# Designing a minibinder against a Nocardioides winged helix-turn-helix regulator

The site on this winged helix-turn-helix transcriptional regulator from Nocardioides mixes aromatic rings with small hydroxyl groups and charged side chains. A binder had to cover the nonpolar surface without leaving the neighboring polar groups cut off from both water and hydrogen-bonding partners.

Target sequence: MFEVQDVRLDPASRRAWRDDREILLSRKEFDLVLALISKAGSVVTRDELMRDVWNATFWTSSKTIDVHLGWVRRKFGDDTRHPTLITTVRGQGLRFETTAPVNA

Starting binder, 67 residues: QDEEDFEDDIALLRDFIREALEAYERLGPISGGGSRSEAVAFLRSLFDDDHAELAIEVFEEIISENQ

Here is the predicted structure of the unmutated complex.
Amino acid sequence: MFEVQDVRLDPASRRAWRDDREILLSRKEFDLVLALISKAGSVVTRDELMRDVWNATFWTSSKTIDVHLGWVRRKFGDDTRHPTLITTVRGQGLRFETTAPVNA
Amino acid sequence: QDEEDFEDDIALLRDFIREALEAYERLGPISGGGSRSEAVAFLRSLFDDDHAELAIEVFEEIISENQ
């Protein structure tokens, strides 16, 4: 069980919650959140995400990460313009934040 | 809210699918005579369940525009 901010994610049951509300994630969405929350506070590169979530070893647009991130943010109620859970680190990757940014 | 989110999802999928098809054309004929079923299988490998069906609908729309 991972617990960061008000998010809980259980790898064994493949279930996720924000506060007391269960968040229904698709398989890829769950794997994306798992890859990030398991390394909360650290940047996970786009190459790592493509390899770990999509098993990509060939030329595949990493924009599928952005599509799925948008869906994840919407499901968690995280603002795309001022995210507090998952932030984009331009030129590097994504980070699951351990604390909400101030005045995001 | 839901209608705006749906249109945003469509726009993101169109952009992604156009880029993916351009990359795929360098590896084999998808749009010019390649197998539609191979393209659909590829999309199903990237997206789950309902999202895959949406992506396939967007793919079919793009193909029809190019004819």

All structures and changes in binding described here were computed by a model, not measured. Each trial edited the parent, meaning the best design up to that point.

## The aromatic loop and the basic edge

In trial 1, F42H in binder helix 2 was predicted to favor complex formation relative to the starting design, and was carried forward. The start had no reliable placement on the target, whereas the variant docked with His42 grazing target Phe58, Trp59 and Thr60. Such light contact did little to explain the gain.

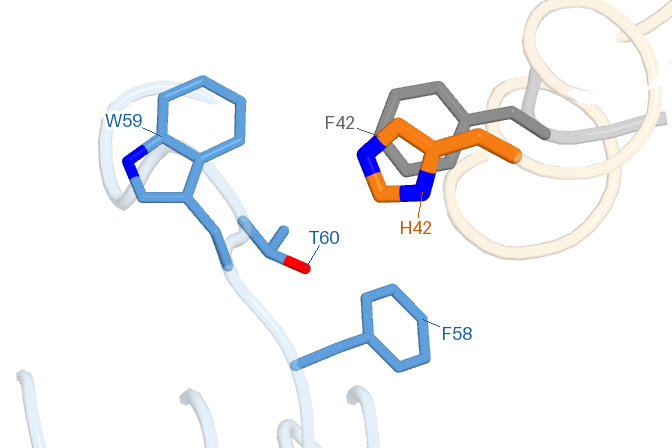
F42H near target Phe58, Trp59 and Thr60, with the old side chain gray, the new one orange and target residues blue. Each close-up shows one of several predicted models, with close polar atoms joined by dashes; only those that persist from model to model count as bonds in the text.

The D48E variant of trial 2 looked like a worse binder than the parent in the model, and was dropped. In a binder loop, Asp48 had hydrogen-bonded to target Ser26 and the backbone of Arg27 and Lys28, and formed a salt bridge with Arg27. With Glu48, the binder could no longer be placed reliably. The charge was unchanged, so the extra methylene probably pushed the carboxylate out of register with its partners.

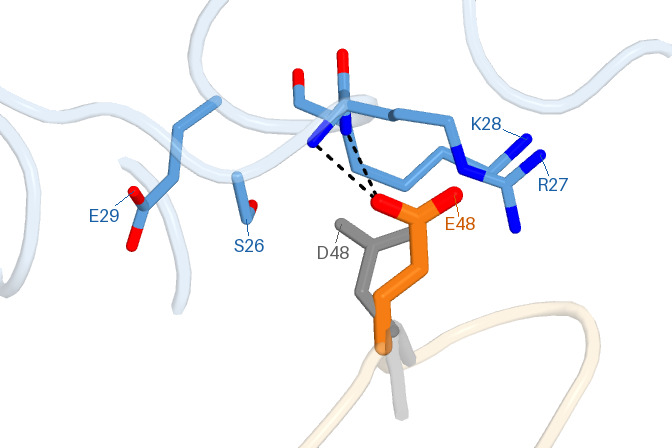
D48E beside target Ser26, Arg27, Lys28 and Glu29.

## Helix 1 and the adjoining helix 2

In trial 3, D9I in helix 1 reinforced the predicted interaction and was kept. Binder Asp9 had made a hydrogen bond to target Trp71 and a salt bridge to Arg74; Ile9 instead lay against both and against Gly70. Glycine leaves a hollow on a helix, and filling it with hydrocarbon may have been worth more than the polar links. Among other shifts, binder Leu13 moved from target Trp71 to Val67, and binder Glu19 gained a hydrogen bond to target Ser61.

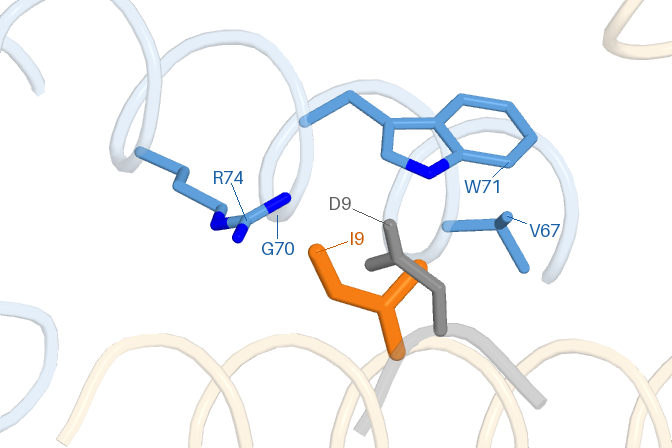
D9I with target Val67, Gly70, Trp71 and Arg74, the old binder superimposed on the new pose.

The binder bearing A20E and Y24F, both in helix 1, outperformed the parent in the trial 4 prediction and replaced it. Ala20 had made no lasting contact, but Glu20 reached target Thr60 and hydrogen-bonded to the backbone of Ser61. Binder position 24 had no stable partner on the target with either ring. Glu20 was thus the likelier contributor, although neither edit was tested alone.

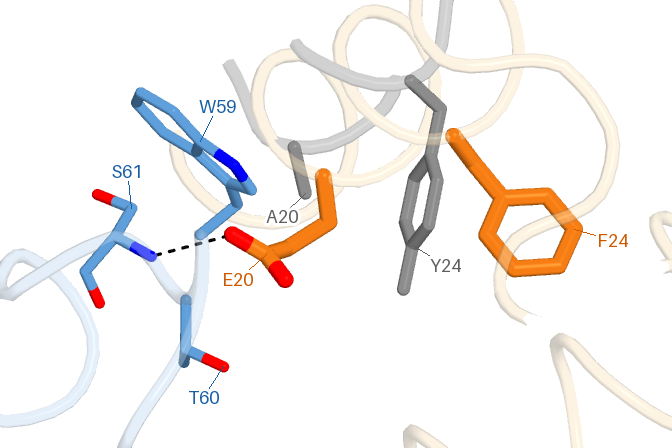
A20E and Y24F with target Trp59, Thr60 and Ser61.

Relative to the parent, I9Y in trial 5 seemed to strongly disfavor modelled complex formation, and Ile9 stayed. Its packing against target Gly70, Trp71 and Arg74 gave way to an uncertain placement of the whole binder. A space that accepted aspartate and preferred isoleucine was probably too tight for a phenol ring.

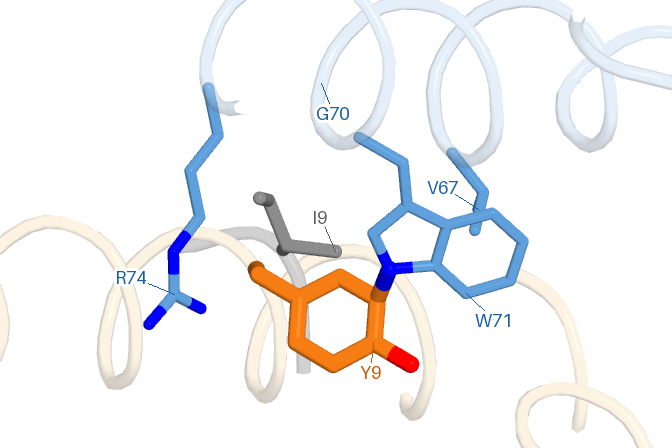
I9Y with target Val67, Gly70, Trp71 and Arg74.

In trial 6, the A23R variant was predicted to bind about as well as the parent, and was not retained. Ala23 in helix 1 had only brushed target Trp59, while Arg23 hydrogen-bonded to its backbone and rested against it and Ser61. The cost of ordering a long, well-hydrated side chain may have cancelled the benefit.

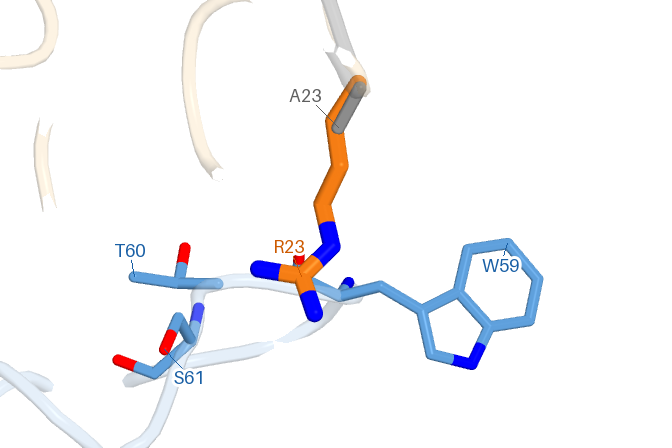
A23R beside target Trp59, Thr60 and Ser61.

With F16Y in trial 7, the computed interaction was undermined, so the parent stood. Both rings, projecting from helix 1, packed against target Ser61, Lys63 and Thr64. Binder Tyr16 and Glu20 gained hydrogen bonds to target Thr60, but binder Asp48 lost its packing with target Ser26 and its salt bridge to Arg27. The new bonds perhaps failed to repay the cost of stripping water from the hydroxyl.

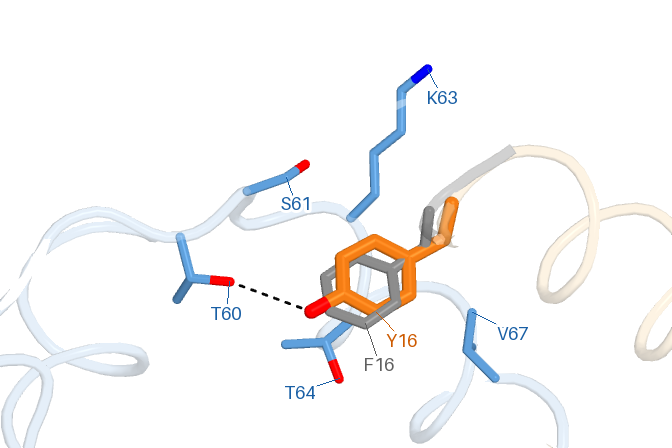
F16Y among target Thr60, Ser61, Lys63, Thr64 and Val67.

In trial 8, the binder bearing F16A and L46V was predicted to underperform the parent and was discarded. Ala16 kept contact with target Lys63 but lost Ser61 and Thr64. In helix 2, Val46 preserved the backbone hydrogen bond and packing with target Trp54, while trading Thr60 for Thr64. Loss of the ring was a plausible cause, though this pair could not establish it.

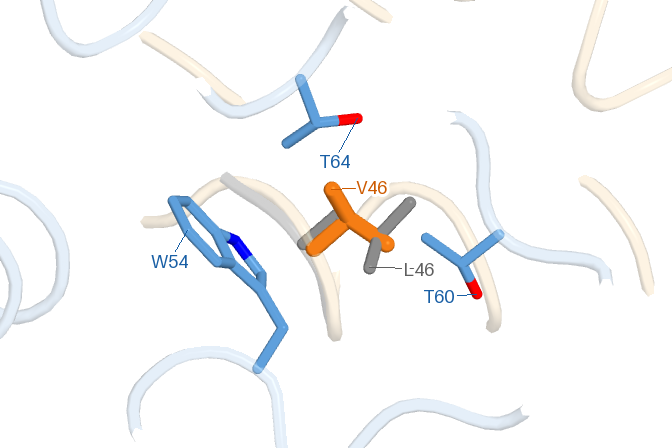
L46V with target Trp54, Thr60 and Thr64.

F16V alone, in trial 9, was computed to disfavor complex formation, and Phe16 remained. Like alanine, valine reached only target Lys63. Taken together, the variants suggested that this spot preferred a broad nonpolar ring without a polar tip.

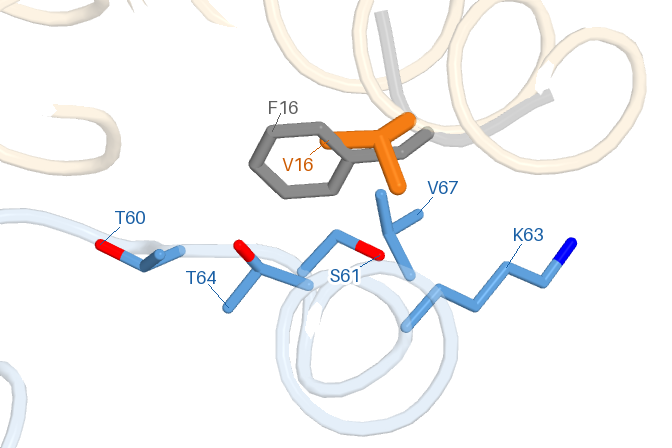
F16V among target Thr60, Ser61, Lys63, Thr64 and Val67.

The L12Y and S45L variant of trial 10 looked like a far worse binder in the model and was rejected. In helix 1, Leu12 had skimmed target Asp66 and Val67, and Tyr12 pressed against Val67. In helix 2, Ser45 had grazed target Lys28, whereas Leu45 packed against target Phe58, as binder His42 and Leu46 now did too. The added contacts did not explain the large loss.

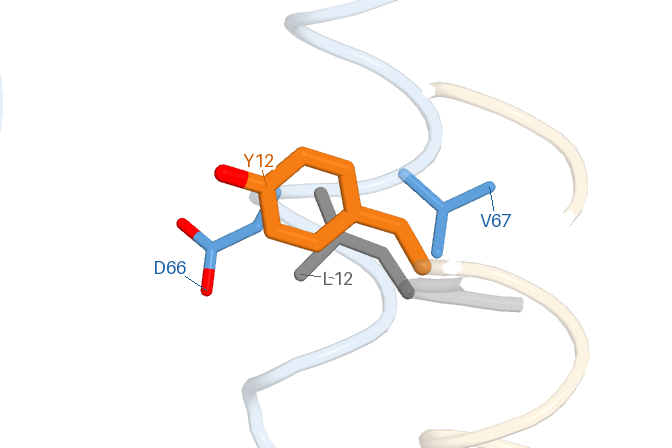
L12Y beside target Asp66 and Val67.

## The binder's N-terminal end

In trial 11, E4A left the predicted interaction essentially undisturbed and was not adopted. Neither Glu4 nor Ala4 held a lasting contact with the target, consistent with a position outside the interface.

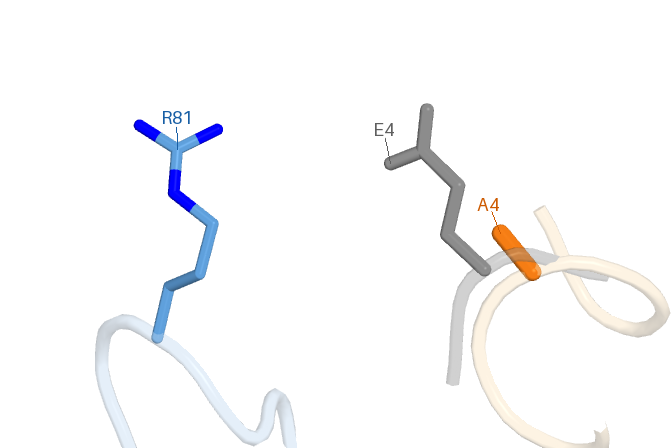
E4A with target Arg81.

The binder bearing F6E and L46V in trial 12 outperformed the parent in the model, and both edits were kept. Phe6 had hardly reached target Arg74, while Glu6 offered it a complementary charge and formed a salt bridge. Val46 again held target Trp54 and exchanged Thr60 for Thr64. Binder Asp48 lost the same contacts as in trial 7, so these appeared dispensable. Valine's presence in an improved design also pointed to F16A as the liability in trial 8.

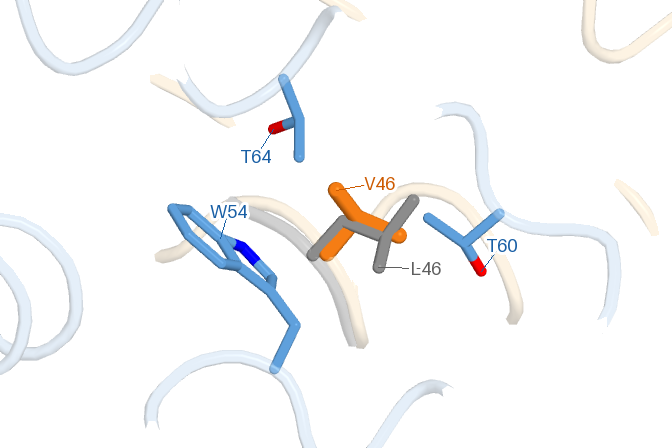
L46V beside target Trp54, Thr60 and Thr64.

## Helix 3 and the loop before it

In trial 13, E6L with H51Y seemed to leave modelled complex formation about the same, and the parent was retained. Leu6 gave up the salt bridge to target Arg74. In helix 3, His51 had hydrogen-bonded to target Glu29 and packed against it and Trp71; Tyr51 kept these contacts, reached Ser26 and hydrogen-bonded to Lys75. Binder Asp2 also gained a backbone hydrogen bond to target Arg74. Gains may have offset the loss, or neither edit mattered much.

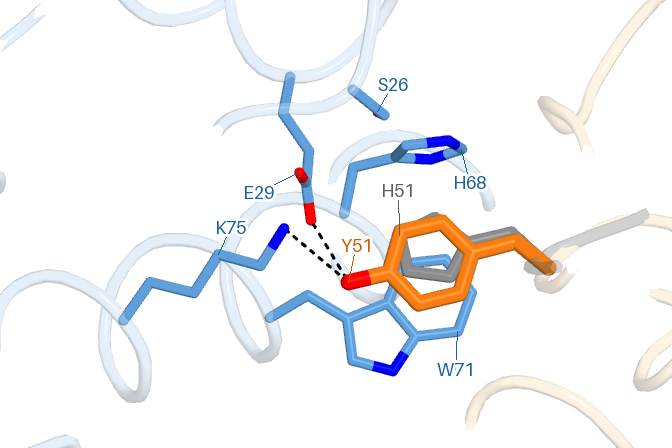
H51Y with target Ser26, Glu29, His68, Trp71 and Lys75.

The loop edits F47I and D48W in trial 14 severely undermined the predicted interaction and were dropped. Phe47 had lain against target His68 and Trp71, but Ile47 reached only Trp71. Trp48 leaned on target Arg27 and Lys28 without any of aspartate's hydrogen bonds. Losing that network was a likely cause, given trial 2, though the missing Phe47 ring may have contributed.

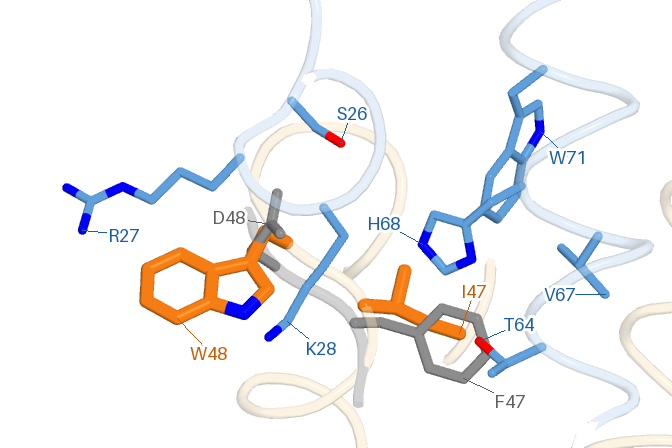
F47I and D48W with target Ser26, Arg27, Lys28, His68 and Trp71.

The H51M and L54V variant of trial 15 was modelled as a worse binder than the parent and was set aside. Met51 still touched target Trp71 but lost Glu29, to which methionine's side chain cannot donate a hydrogen bond. Shortening binder Leu54 removed its faint contact with target Trp71. Either loss could have mattered.

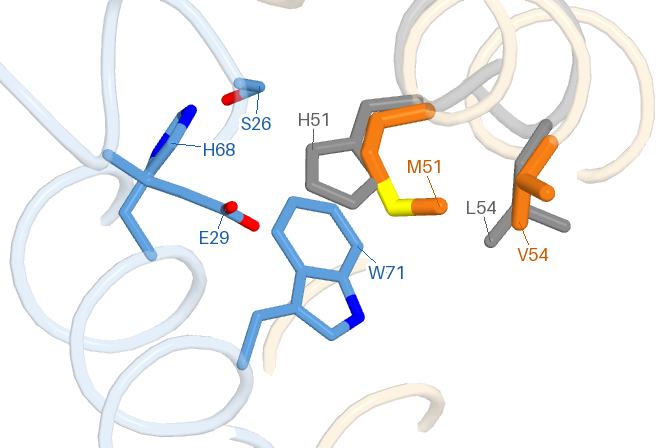
H51M and L54V with target Ser26, Glu29, His68 and Trp71.

## Around target Thr60 and Lys63

In trial 16, D15H and H42M weakened the computed interaction, and neither was kept. His15 in helix 1 packed against target Lys63, which Asp15 had only brushed, while Met42 lost histidine's light touch on target Thr60. Removing a negative charge near lysine may have hurt, but the two effects were not separated.

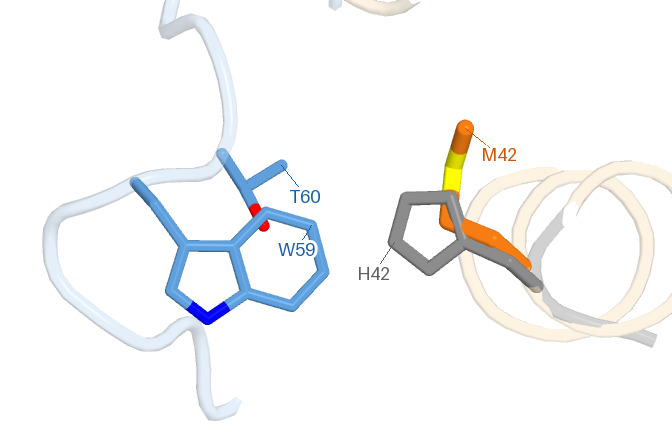
H42M near target Trp59 and Thr60.

The binder bearing E19D and E60D in trial 17 was predicted to outperform the parent and succeeded it. Asp19 in helix 1 kept the hydrogen bond to target Ser61 and the salt bridge and packing with Lys63, and added packing against Ser61. Binder position 60, in helix 3, had no stable target contact before or after. The shorter acid at 19 may have made the same links with less flexibility to lose, although it was not tested alone.

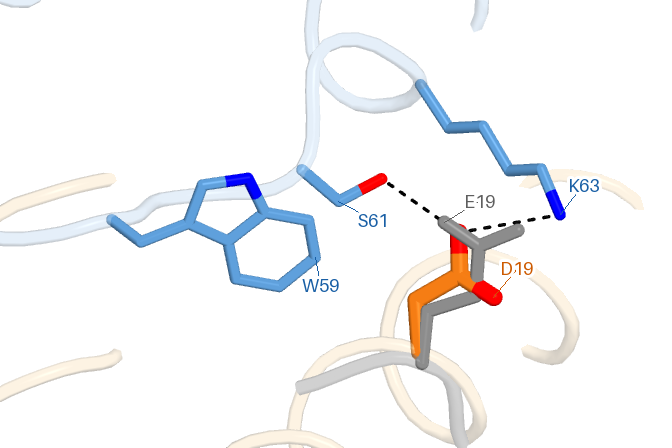
E19D with target Trp59, Ser61 and Lys63.

## The whole interface

The trial 17 design was the best overall, carrying F6E, D9I, E19D, A20E, Y24F, F42H, L46V and E60D. It was predicted to bind far better than the start, with a confidently modelled interface.

Final sequence: QDEEDEEDIIALLRDFIRDELEAFERLGPISGGGSRSEAVAHLRSVFDDDHAELAIEVFDEIISENQ

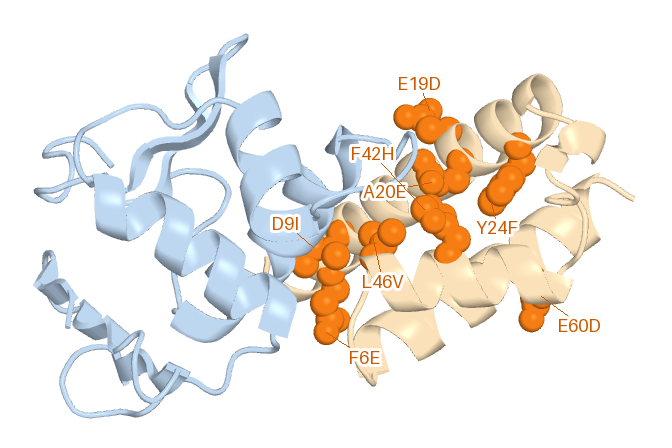
The final complex, with the target pale blue, the binder pale orange and side chains that differ from the start as orange spheres.

The predictions favored a nonpolar center of well-fitted side chains: a medium aliphatic residue at binder position 9 over target Gly70 and Trp71, and phenylalanine at 16 against target Thr60, Ser61, Lys63 and Thr64. At the edge, they favored aspartate at binder position 48, hydrogen-bonded to target Ser26 and the adjoining backbone. Histidine was preferred at binder position 42, for unclear reasons.

Paired edits gave more tentative support to binder Phe47 against target His68 and Trp71, and to a hydrogen-bonding ring at binder position 51 facing target Glu29. They likewise supported acids at binder positions 6, 19 and 20, facing target Arg74, Lys63 and the Ser61 backbone, respectively.

The predictions argued against a bulky ring at binder position 9, a smaller or hydroxylated side chain at 16, a longer one at 48, and enlarging 12 and 45 together. Matching size and polarity to each spot counted for more than simply adding contacts.